# Designing a minibinder against Cys-tRNA(Pro)/Cys-tRNA(Cys) deacylase

The target is Cys-tRNA(Pro)/Cys-tRNA(Cys) deacylase from an Erysipelotrichaceae bacterium.

Target sequence: MDKTNALRILDKAKIPYTLHTYESDGIALDAIEVSHRIHESIDKVYKTLIGVGASKRYIVLVINGADEVDLKKAALFLNEKNLELIPVLSLLSVSGYVRGGCSPVGMKKQFTTVFDEKILNLDRVIVSAGRIGLQMELESKTLIACVDGKVADLVKTKAFI

Starting binder: SEELKEVEKLYEEIEEELFKLDVPEDEVKEILEKAQNLYEEGVDKKELKEIFKKLKEIIKKMKENPEKKEKYLKEMREKLDELQKKHREEKQ

A model of the two together, with the target as the first chain:
Amino acid sequence: MDKTNALRILDKAKIPYTLHTYESDGIALDAIEVSHRIHESIDKVYKTLIGVGASKRYIVLVINGADEVDLKKAALFLNEKNLELIPVLSLLSVSGYVRGGCSPVGMKKQFTTVFDEKILNLDRVIVSAGRIGLQMELESKTLIACVDGKVADLVKTKAFI
Amino acid sequence: SEELKEVEKLYEEIEEELFKLDVPEDEVKEILEKAQNLYEEGVDKKELKEIFKKLKEIIKKMKENPEKKEKYLKEMREKLDELQKKHREEKQ
């Protein structure tokens, strides 16, 4: 198996990372299940979403796997009239990655990328390495810098019990 | 819409079944890209649903005859190419 585009970029930049693998039988798993299979806290496992703004630009949104994106917060931060998630039928053509293997690193084009601000509470973060069953763990500030990322509050407020 | 959700579900099932059959990632991506091109070119969602159901039938045959995997992958690509050609000719 060849390295993914995400891993090639990290290697070329000499950015250190740790790989986590898990068996999925080719099925895209949600991030909570991924965290269990790689034996890591869900607090460290982040998922990558792609939206399209009213301006027609694509926006990469990276949030904790247990969180739900707040598209209104994201649109406001980005000065977009509105923001919608792209359909799965557009993911491969836009990003170059399949569902369940979408890395914030190494997409087809450089898109505006925004990380949820909770990532600032982490020294290290785990995101897709660009293939189903493959996660990469690296320093959070290095990941953000690698993709020239912005940081904002992107997630819906959870109810407290 | 409900029709788009049905099309997306069939697409996701095709993707999953191809990976479960250990089809190389590049060949899976080639089929998926052709399917996405039909969507992007505006092929009717009923036609997309119909062609995706045909692809699932081909995948069923591939499961039954794994030694003929490349033959069935070629058949899937040809079905998608045929619909694309038909669609483009109708737009001319």

All structures and binding effects here are computed, not measured.

## Step 1: glutamate 15 to phenylalanine

Our baseline, the best design so far, is initially the starting binder. Its Glu15, in helix 1, forms a salt bridge with target Arg99 and hydrogen-bonds to that residue's backbone. Could phenylalanine here weaken the interaction?

Result: Yes, weaker binding is predicted. Phe15 rests against target Val98 and Ile132, but its ring cannot form the polar links to Arg99, which probably matter more. Binder Phe19 also loses target Val98, and binder Lys20 loses target Ile27.

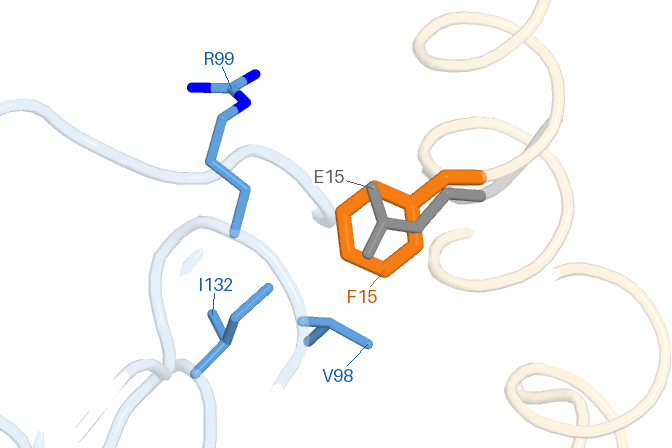
Glutamate 15 to phenylalanine beside target Val98, Arg99 and Ile132, with the old side chain gray, the new one orange and target residues blue. Each close-up shows one of several predicted models, with close polar atoms joined by dashes; the text follows the consensus of the predictions, so the two can differ.

## Step 2: phenylalanine 52 to valine

Binder Phe52, in helix 3, lies against target Leu89. Might a valine variant be expected to bind more poorly?

Result: Yes, much poorer binding is expected. The variant cannot be placed on the target with confidence, so its contacts are unknown. Valine may be too short to reach Leu89, or may leave a gap between the binder's helices.

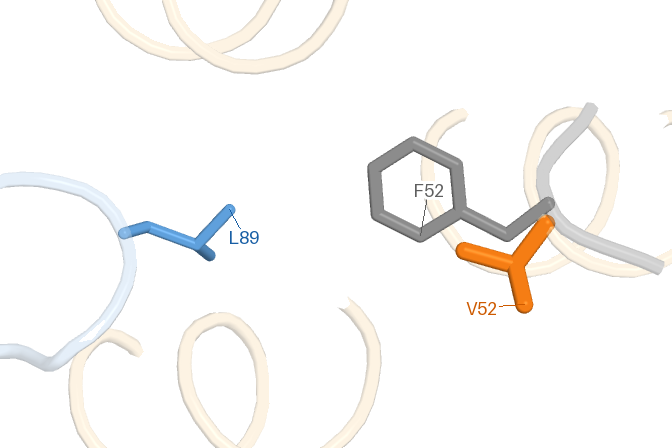
Phenylalanine 52 to valine near target Leu89, with the variant laid onto the earlier design's pose.

## Step 3: glutamate 25 to tryptophan

In helix 2, binder Glu25 makes a salt bridge with target Arg131. Would you label tryptophan here a gain, a loss or neutral for binding?

Result: A large predicted loss, again without a reliable bound structure. Tryptophan removes the charge pairing and adds a bulky double ring that may be hard to accommodate.

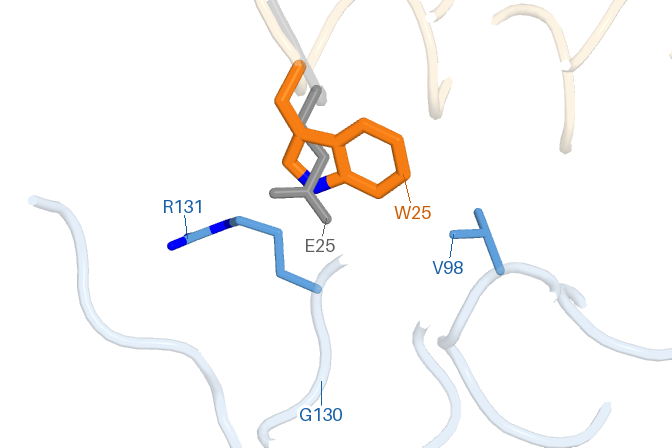
Glutamate 25 to tryptophan near target Val98, Gly130 and Arg131.

## Step 4: glutamate 15 to glutamine

Binder Glu15 engages both the charge and the backbone of target Arg99. In which direction, if any, does binding move with glutamine?

Result: Sharply upward, in the prediction. Gln15 gives up the salt bridge, keeps the backbone hydrogen bond and touches target Val98, which binder Phe19 leaves. Together with step 1, this suggests that the position needs hydrogen bonding more than charge. Gln15 joins the baseline.

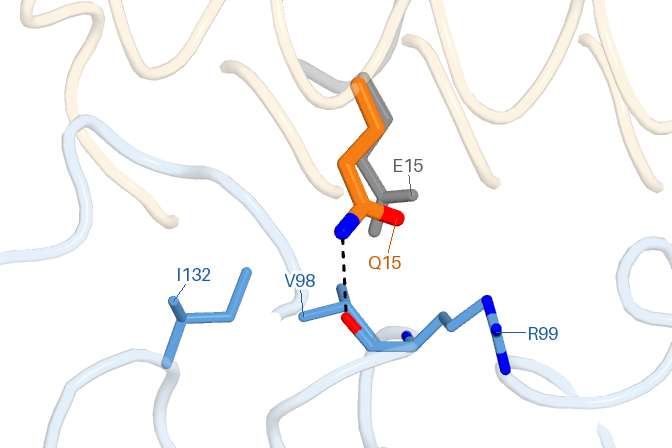
Glutamine replacing glutamate 15, shown with target Val98, Arg99 and Ile132.

## Step 5: tyrosine 11 to glutamine and glutamate 12 to arginine

In helix 1, binder Tyr11 covers target Val88 and Leu89, while binder Glu12 touches Val88 and forms a salt bridge with Arg99. Is this pair of mutations affinity-enhancing, affinity-reducing or neutral?

Result: Strongly affinity-reducing, as modelled. Gln11 retains only Leu89, and Arg12 puts a positive charge close to Arg99. Repulsion and lost packing could both contribute, and new contacts from binder Val7, Glu8 and Phe19 do not compensate.

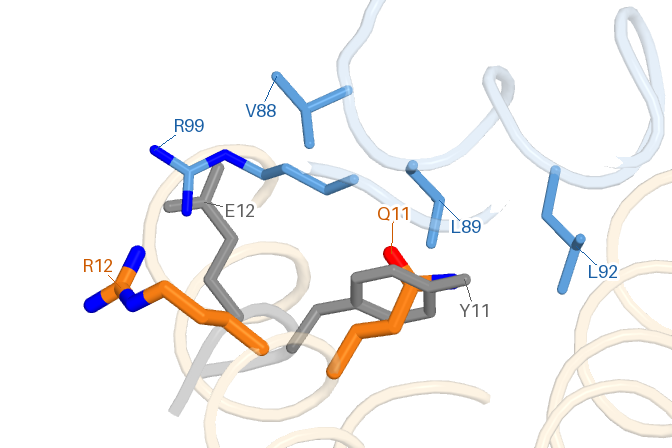
Tyrosine 11 to glutamine and glutamate 12 to arginine, with target Val88, Leu89, Leu92 and Arg99.

## Step 6: phenylalanine 19 to serine and lysine 20 to histidine

Further along helix 1, binder Phe19 sits against target Gly26 and Ile132, and binder Lys20 against Ile27. How would serine and histidine change the interaction?

Result: They are predicted to weaken it greatly. Ser19 keeps only Gly26, and His20 merely grazes target Asp25 and Ile27. Binder Gln15 loses Val98, and binder Lys29 loses its hydrogen bond to the target's Gly96 backbone. Reduced nonpolar coverage is a plausible cause, though neither mutation is tested alone.

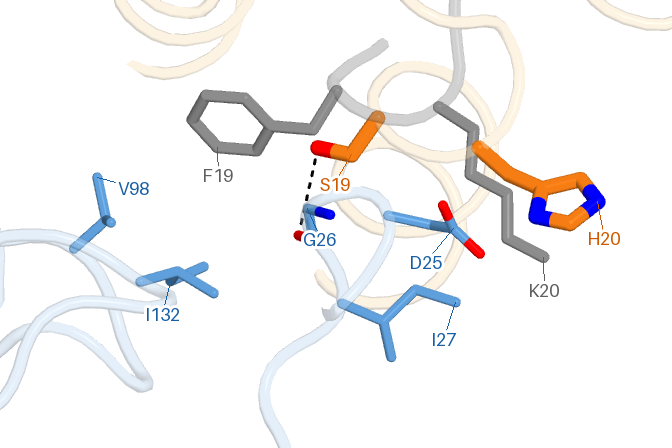
Phenylalanine 19 to serine and lysine 20 to histidine, near target Gly26, Ile27 and Ile132.

## Step 7: tyrosine 39 to isoleucine

Binder Tyr39, in helix 2, leans on target Pro87 and Leu89. Could isoleucine weaken the interaction?

Result: Yes, and the predicted drop is large. Ile39 holds Leu89 but misses Pro87. Binder Glu8 and Tyr11 lose contacts with target Val88, and binder Phe52 loses Leu89, despite added packing from binder Phe19 and Leu32. The tyrosine ring seems to help seat this whole cluster.

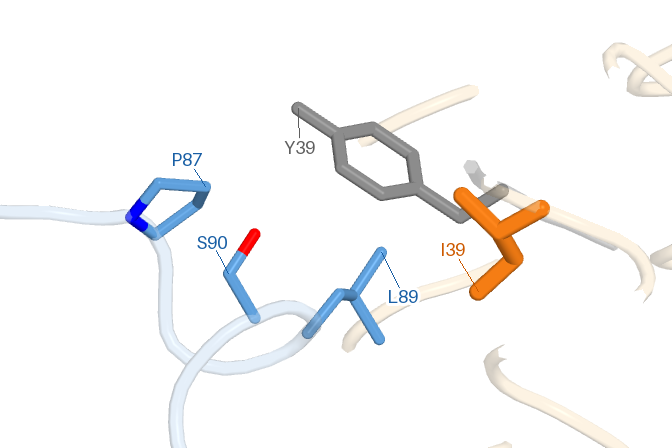
Tyrosine 39 to isoleucine beside target Pro87, Leu89 and Ser90.

## Step 8: leucine 32 to glutamine

Binder Leu32, in helix 2, only brushes target Leu92 and Val98. Might a glutamine variant be expected to bind more poorly?

Result: Yes, far poorer binding is expected. Gln32 brushes the same residues, so the contacts do not explain the drop. Perhaps a polar amide is costly in these nonpolar surroundings, or leucine supports the binder's own fold.

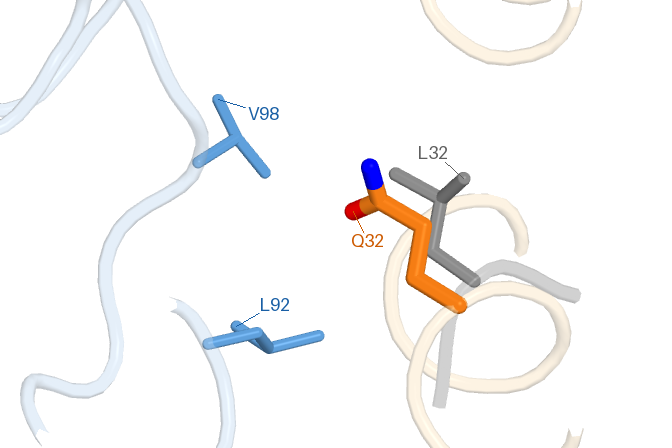
Leucine 32 to glutamine near target Leu92 and Val98.

## Step 9: valine 7 to arginine

Binder Val7, in helix 1, is at the fringe of target Leu89. Is arginine here a gain, a loss or neutral?

Result: A large computed loss. Arg7 makes fuller contact with Leu89, and binder Phe19 regains target Val98, so the contacts alone give no warning. One possibility is that a charged group is poorly suited to the edge of this hydrophobic patch.

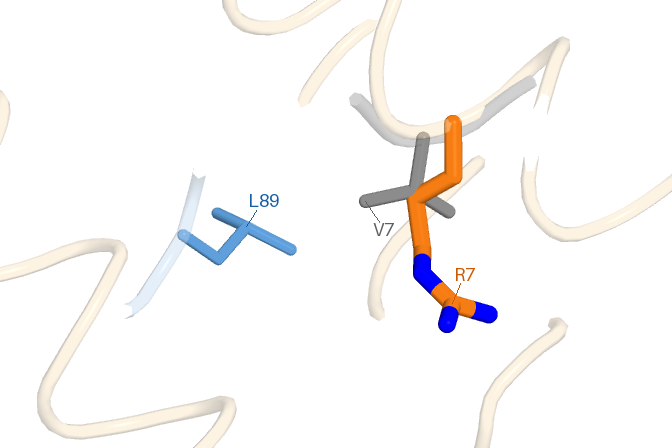
Valine 7 to arginine next to target Leu89.

## Step 10: glutamate 40 to tyrosine

Binder Glu40, in helix 2, hydrogen-bonds to target Ser93. Which way, if at all, does tyrosine shift binding?

Result: Downward: predicted binding deteriorates. Tyr40 still bonds to Ser93, and also hydrogen-bonds to and rests on target Ser90. These added contacts leave the decline unexplained, although a carboxylate may be the better partner for a serine hydroxyl.

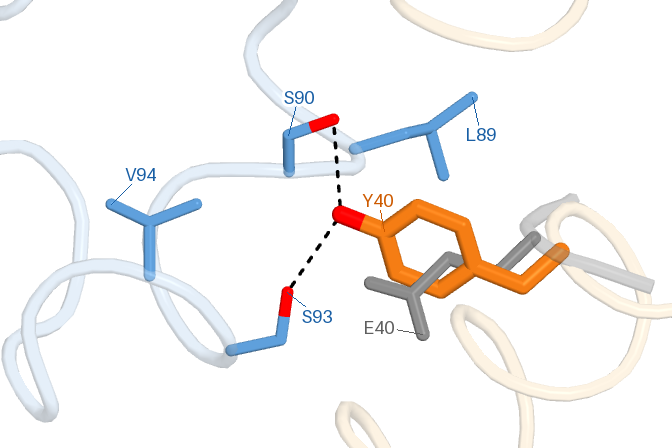
Glutamate 40 to tyrosine among target Leu89, Ser90, Ser93 and Val94.

## Step 11: glutamate 25 to tyrosine

The baseline still pairs its Glu25 with target Arg131. Would you class tyrosine here as affinity-enhancing, affinity-reducing or neutral?

Result: About neutral in the prediction, so Glu25 stays. Tyr25 lies against target Val98 and Arg131, and that packing appears to make up for the salt bridge. This suggests that tryptophan's trouble in step 3 involves its size or shape, beyond the missing charge.

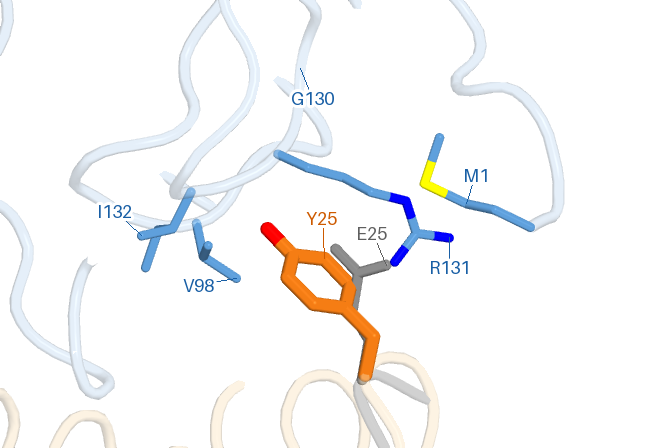
Glutamate 25 to tyrosine with target Val98, Gly130, Arg131 and Ile132.

## Step 12: glutamate 12 to aspartate and glutamate 25 to valine

Binder Glu12 touches target Val88 and pairs with Arg99, while binder Glu25 pairs with Arg131. How would these shorter replacements change the interaction?

Result: They are expected to weaken it. Asp12 keeps the salt bridge but loses its packing on Val88 and Arg99, and Val25 makes no lasting target contact. Binder Phe19 picks up Val98. Lost reach at either mutated position could account for the decline.

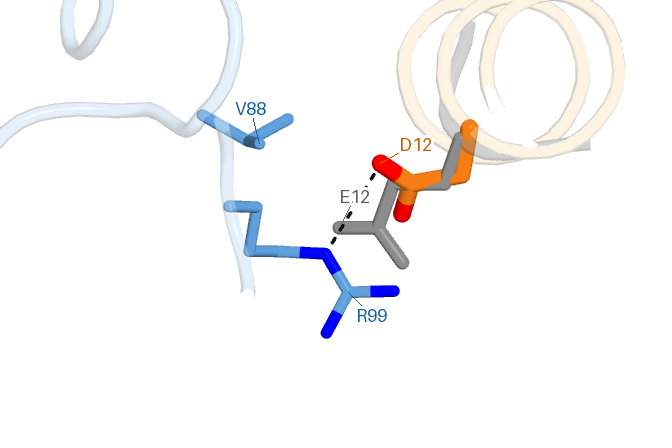
Glutamate 12 to aspartate beside target Val88 and Arg99.

## Step 13: leucine 32 to tyrosine and glutamine 36 to aspartate

Binder Leu32 lightly touches target Leu92 and Val98. A turn further along helix 2, Gln36 nestles against target Leu89, Ser90 and Leu92 and hydrogen-bonds to the Ser93 backbone. Could these mutations weaken the interaction?

Result: Yes, severely, by prediction. Tyr32 only skims Leu92, and Asp36 retains just Leu89, losing the hydrogen bond. Aspartate may be too short, but the bulk of tyrosine could also be responsible.

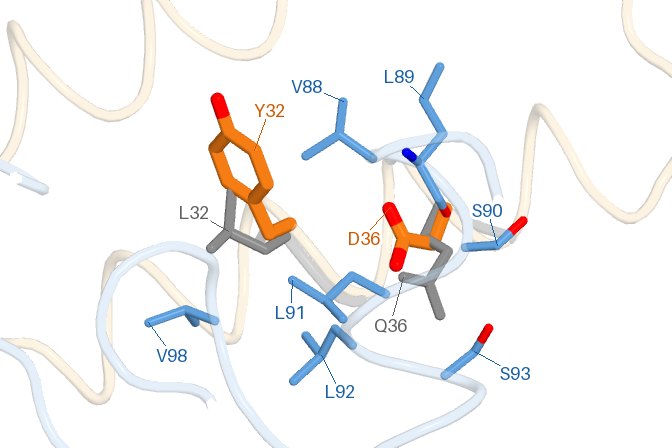
Glutamine 36 to aspartate and leucine 32 to tyrosine, along target Val88 through Ser93 and near Val98.

## Step 14: glutamate 25 to leucine and lysine 29 to glutamate

Binder Glu25 pairs with target Arg131. Nearby, binder Lys29 lies across target Leu92 and Val98 and hydrogen-bonds to the Gly96 backbone. Might this double variant be expected to bind more poorly?

Result: Yes, much poorer binding is expected. Leu25 hardly meets Val98 or Arg131, and Glu29 keeps only Leu92. Binder Glu33 slips off Leu92, while Phe19 gains Val98. Unlike lysine, a charged glutamate cannot donate a hydrogen bond to a backbone carbonyl, which may compound the lost salt bridge.

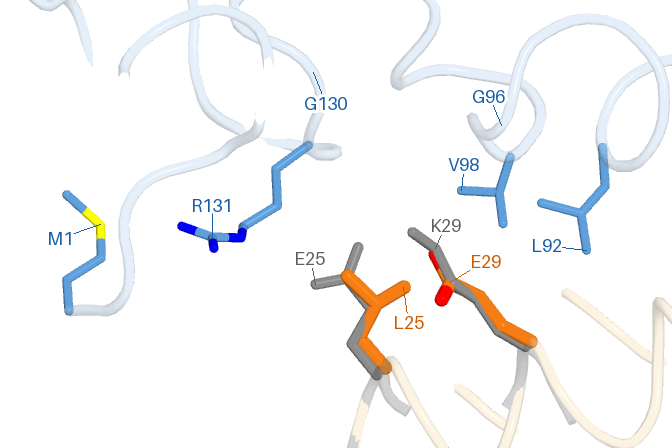
Lysine 29 to glutamate and glutamate 25 to leucine, with target Leu92, Gly96, Val98 and Arg131.

## Step 15: phenylalanine 19 to methionine and asparagine 37 to serine

Binder Phe19 contacts target Gly26 and Ile132, whereas binder Asn37, in helix 2, has no stable partner on the target. Is the pair a gain, a loss or neutral?

Result: A predicted loss. Met19 reaches Gly26, Val98 and Ile132, Ser37 stays clear of the target, and binder Leu32 settles onto target Leu92. The contacts do not account for the outcome. Methionine's flexibility or serine's weak preference for helices might.

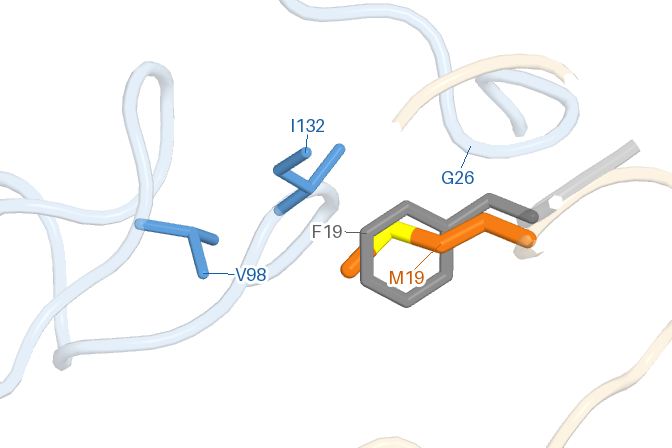
Phenylalanine 19 to methionine near target Gly26, Val98 and Ile132.

## Step 16: glutamate 25 to aspartate

This mutation shortens binder Glu25, the partner of target Arg131, while preserving its charge. In which direction, if any, does binding move?

Result: Downward, as computed. Asp25 still forms the salt bridge, so no lost contact explains the change. The longer glutamate may meet Arg131 with better geometry, and it generally suits a helix better.

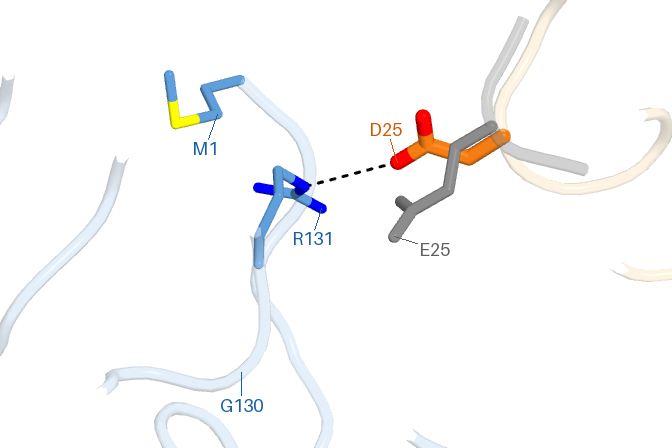
Glutamate 25 to aspartate beside target Met1, Gly130 and Arg131.

## Step 17: glutamine 36 to glutamate and arginine 77 to lysine

Binder Gln36 fits against target Leu89, Ser90 and Leu92 and bonds to the Ser93 backbone. Binder Arg77, in helix 4, has no persistent target contact. Is this variant affinity-enhancing, affinity-reducing or neutral?

Result: Strongly affinity-enhancing, in the prediction. Glu36 preserves glutamine's contacts and adds hydrogen bonds to the Leu92 backbone and the Ser93 side chain. Target Val98 passes from binder Gln15 to Phe19, and Lys77 remains off the interface. A carboxylate with glutamine's reach plausibly suits the backbone NH groups and hydroxyl here, though Lys77 may contribute indirectly. Both mutations enter the baseline.

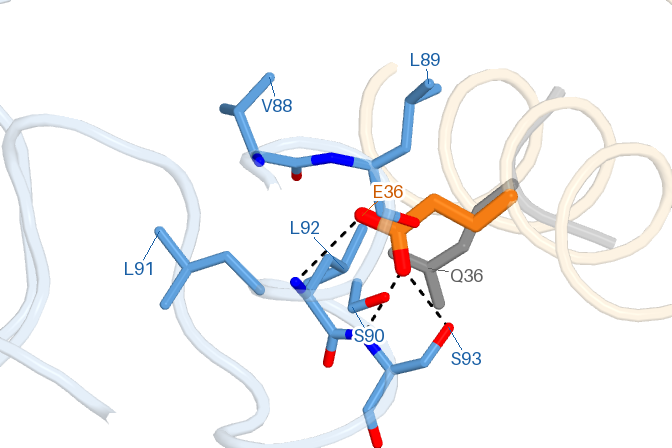
Glutamine 36 to glutamate alongside target Val88 through Ser93.

## What this target wants from a binder

The best design overall carries Gln15, Glu36 and Lys77. Its predicted binding is far better than the starting binder's, and its interface is modelled with confidence.

Final binder: SEELKEVEKLYEEIQEELFKLDVPEDEVKEILEKAENLYEEGVDKKELKEIFKKLKEIIKKMKENPEKKEKYLKEMKEKLDELQKKHREEKQ

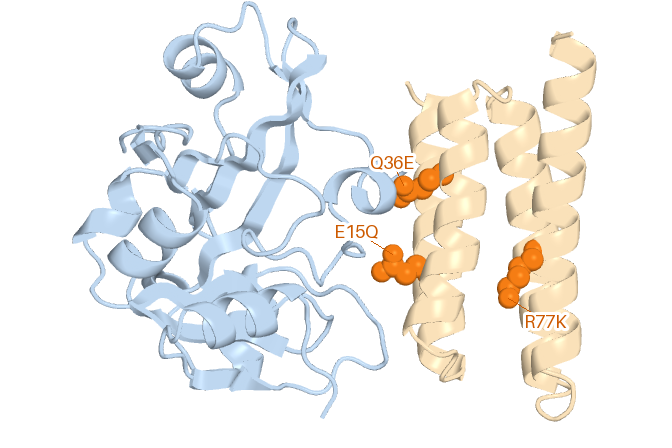
The whole final complex, with the target pale blue, the binder pale orange and side chains that differ from the start as orange spheres.

The predictions favor aromatic side chains at binder positions 11, 39 and 52 around target Leu89, with Glu8 bonding to the neighboring Val88 backbone. They also favor keeping binder Phe19 against target Gly26, Val98 and Ile132, Lys20 against Ile27, and Leu32 beside Leu92.

Among polar contacts, they favor long side chains: binder Gln15 for the target's Arg99 backbone, Lys29 for the Gly96 backbone, Glu36 for Leu92 and Ser93, and Glu40 for Ser93. Binder Glu12 and Glu25 suit target Arg99 and Arg131, with tyrosine about as good at position 25. The evidence for positions 11, 12, 19, 20, 29 and 36 comes from paired mutations, so it is less certain.

The predictions argue against shrinking the aromatics, shortening the glutamates, or placing a positive charge near target Arg99. They also disfavor arginine at binder position 7, phenylalanine at 15, tryptophan at 25, glutamine at 32 and tyrosine at 40. Extra contacts seem to help only when the side chain's length and chemistry match the surface it meets.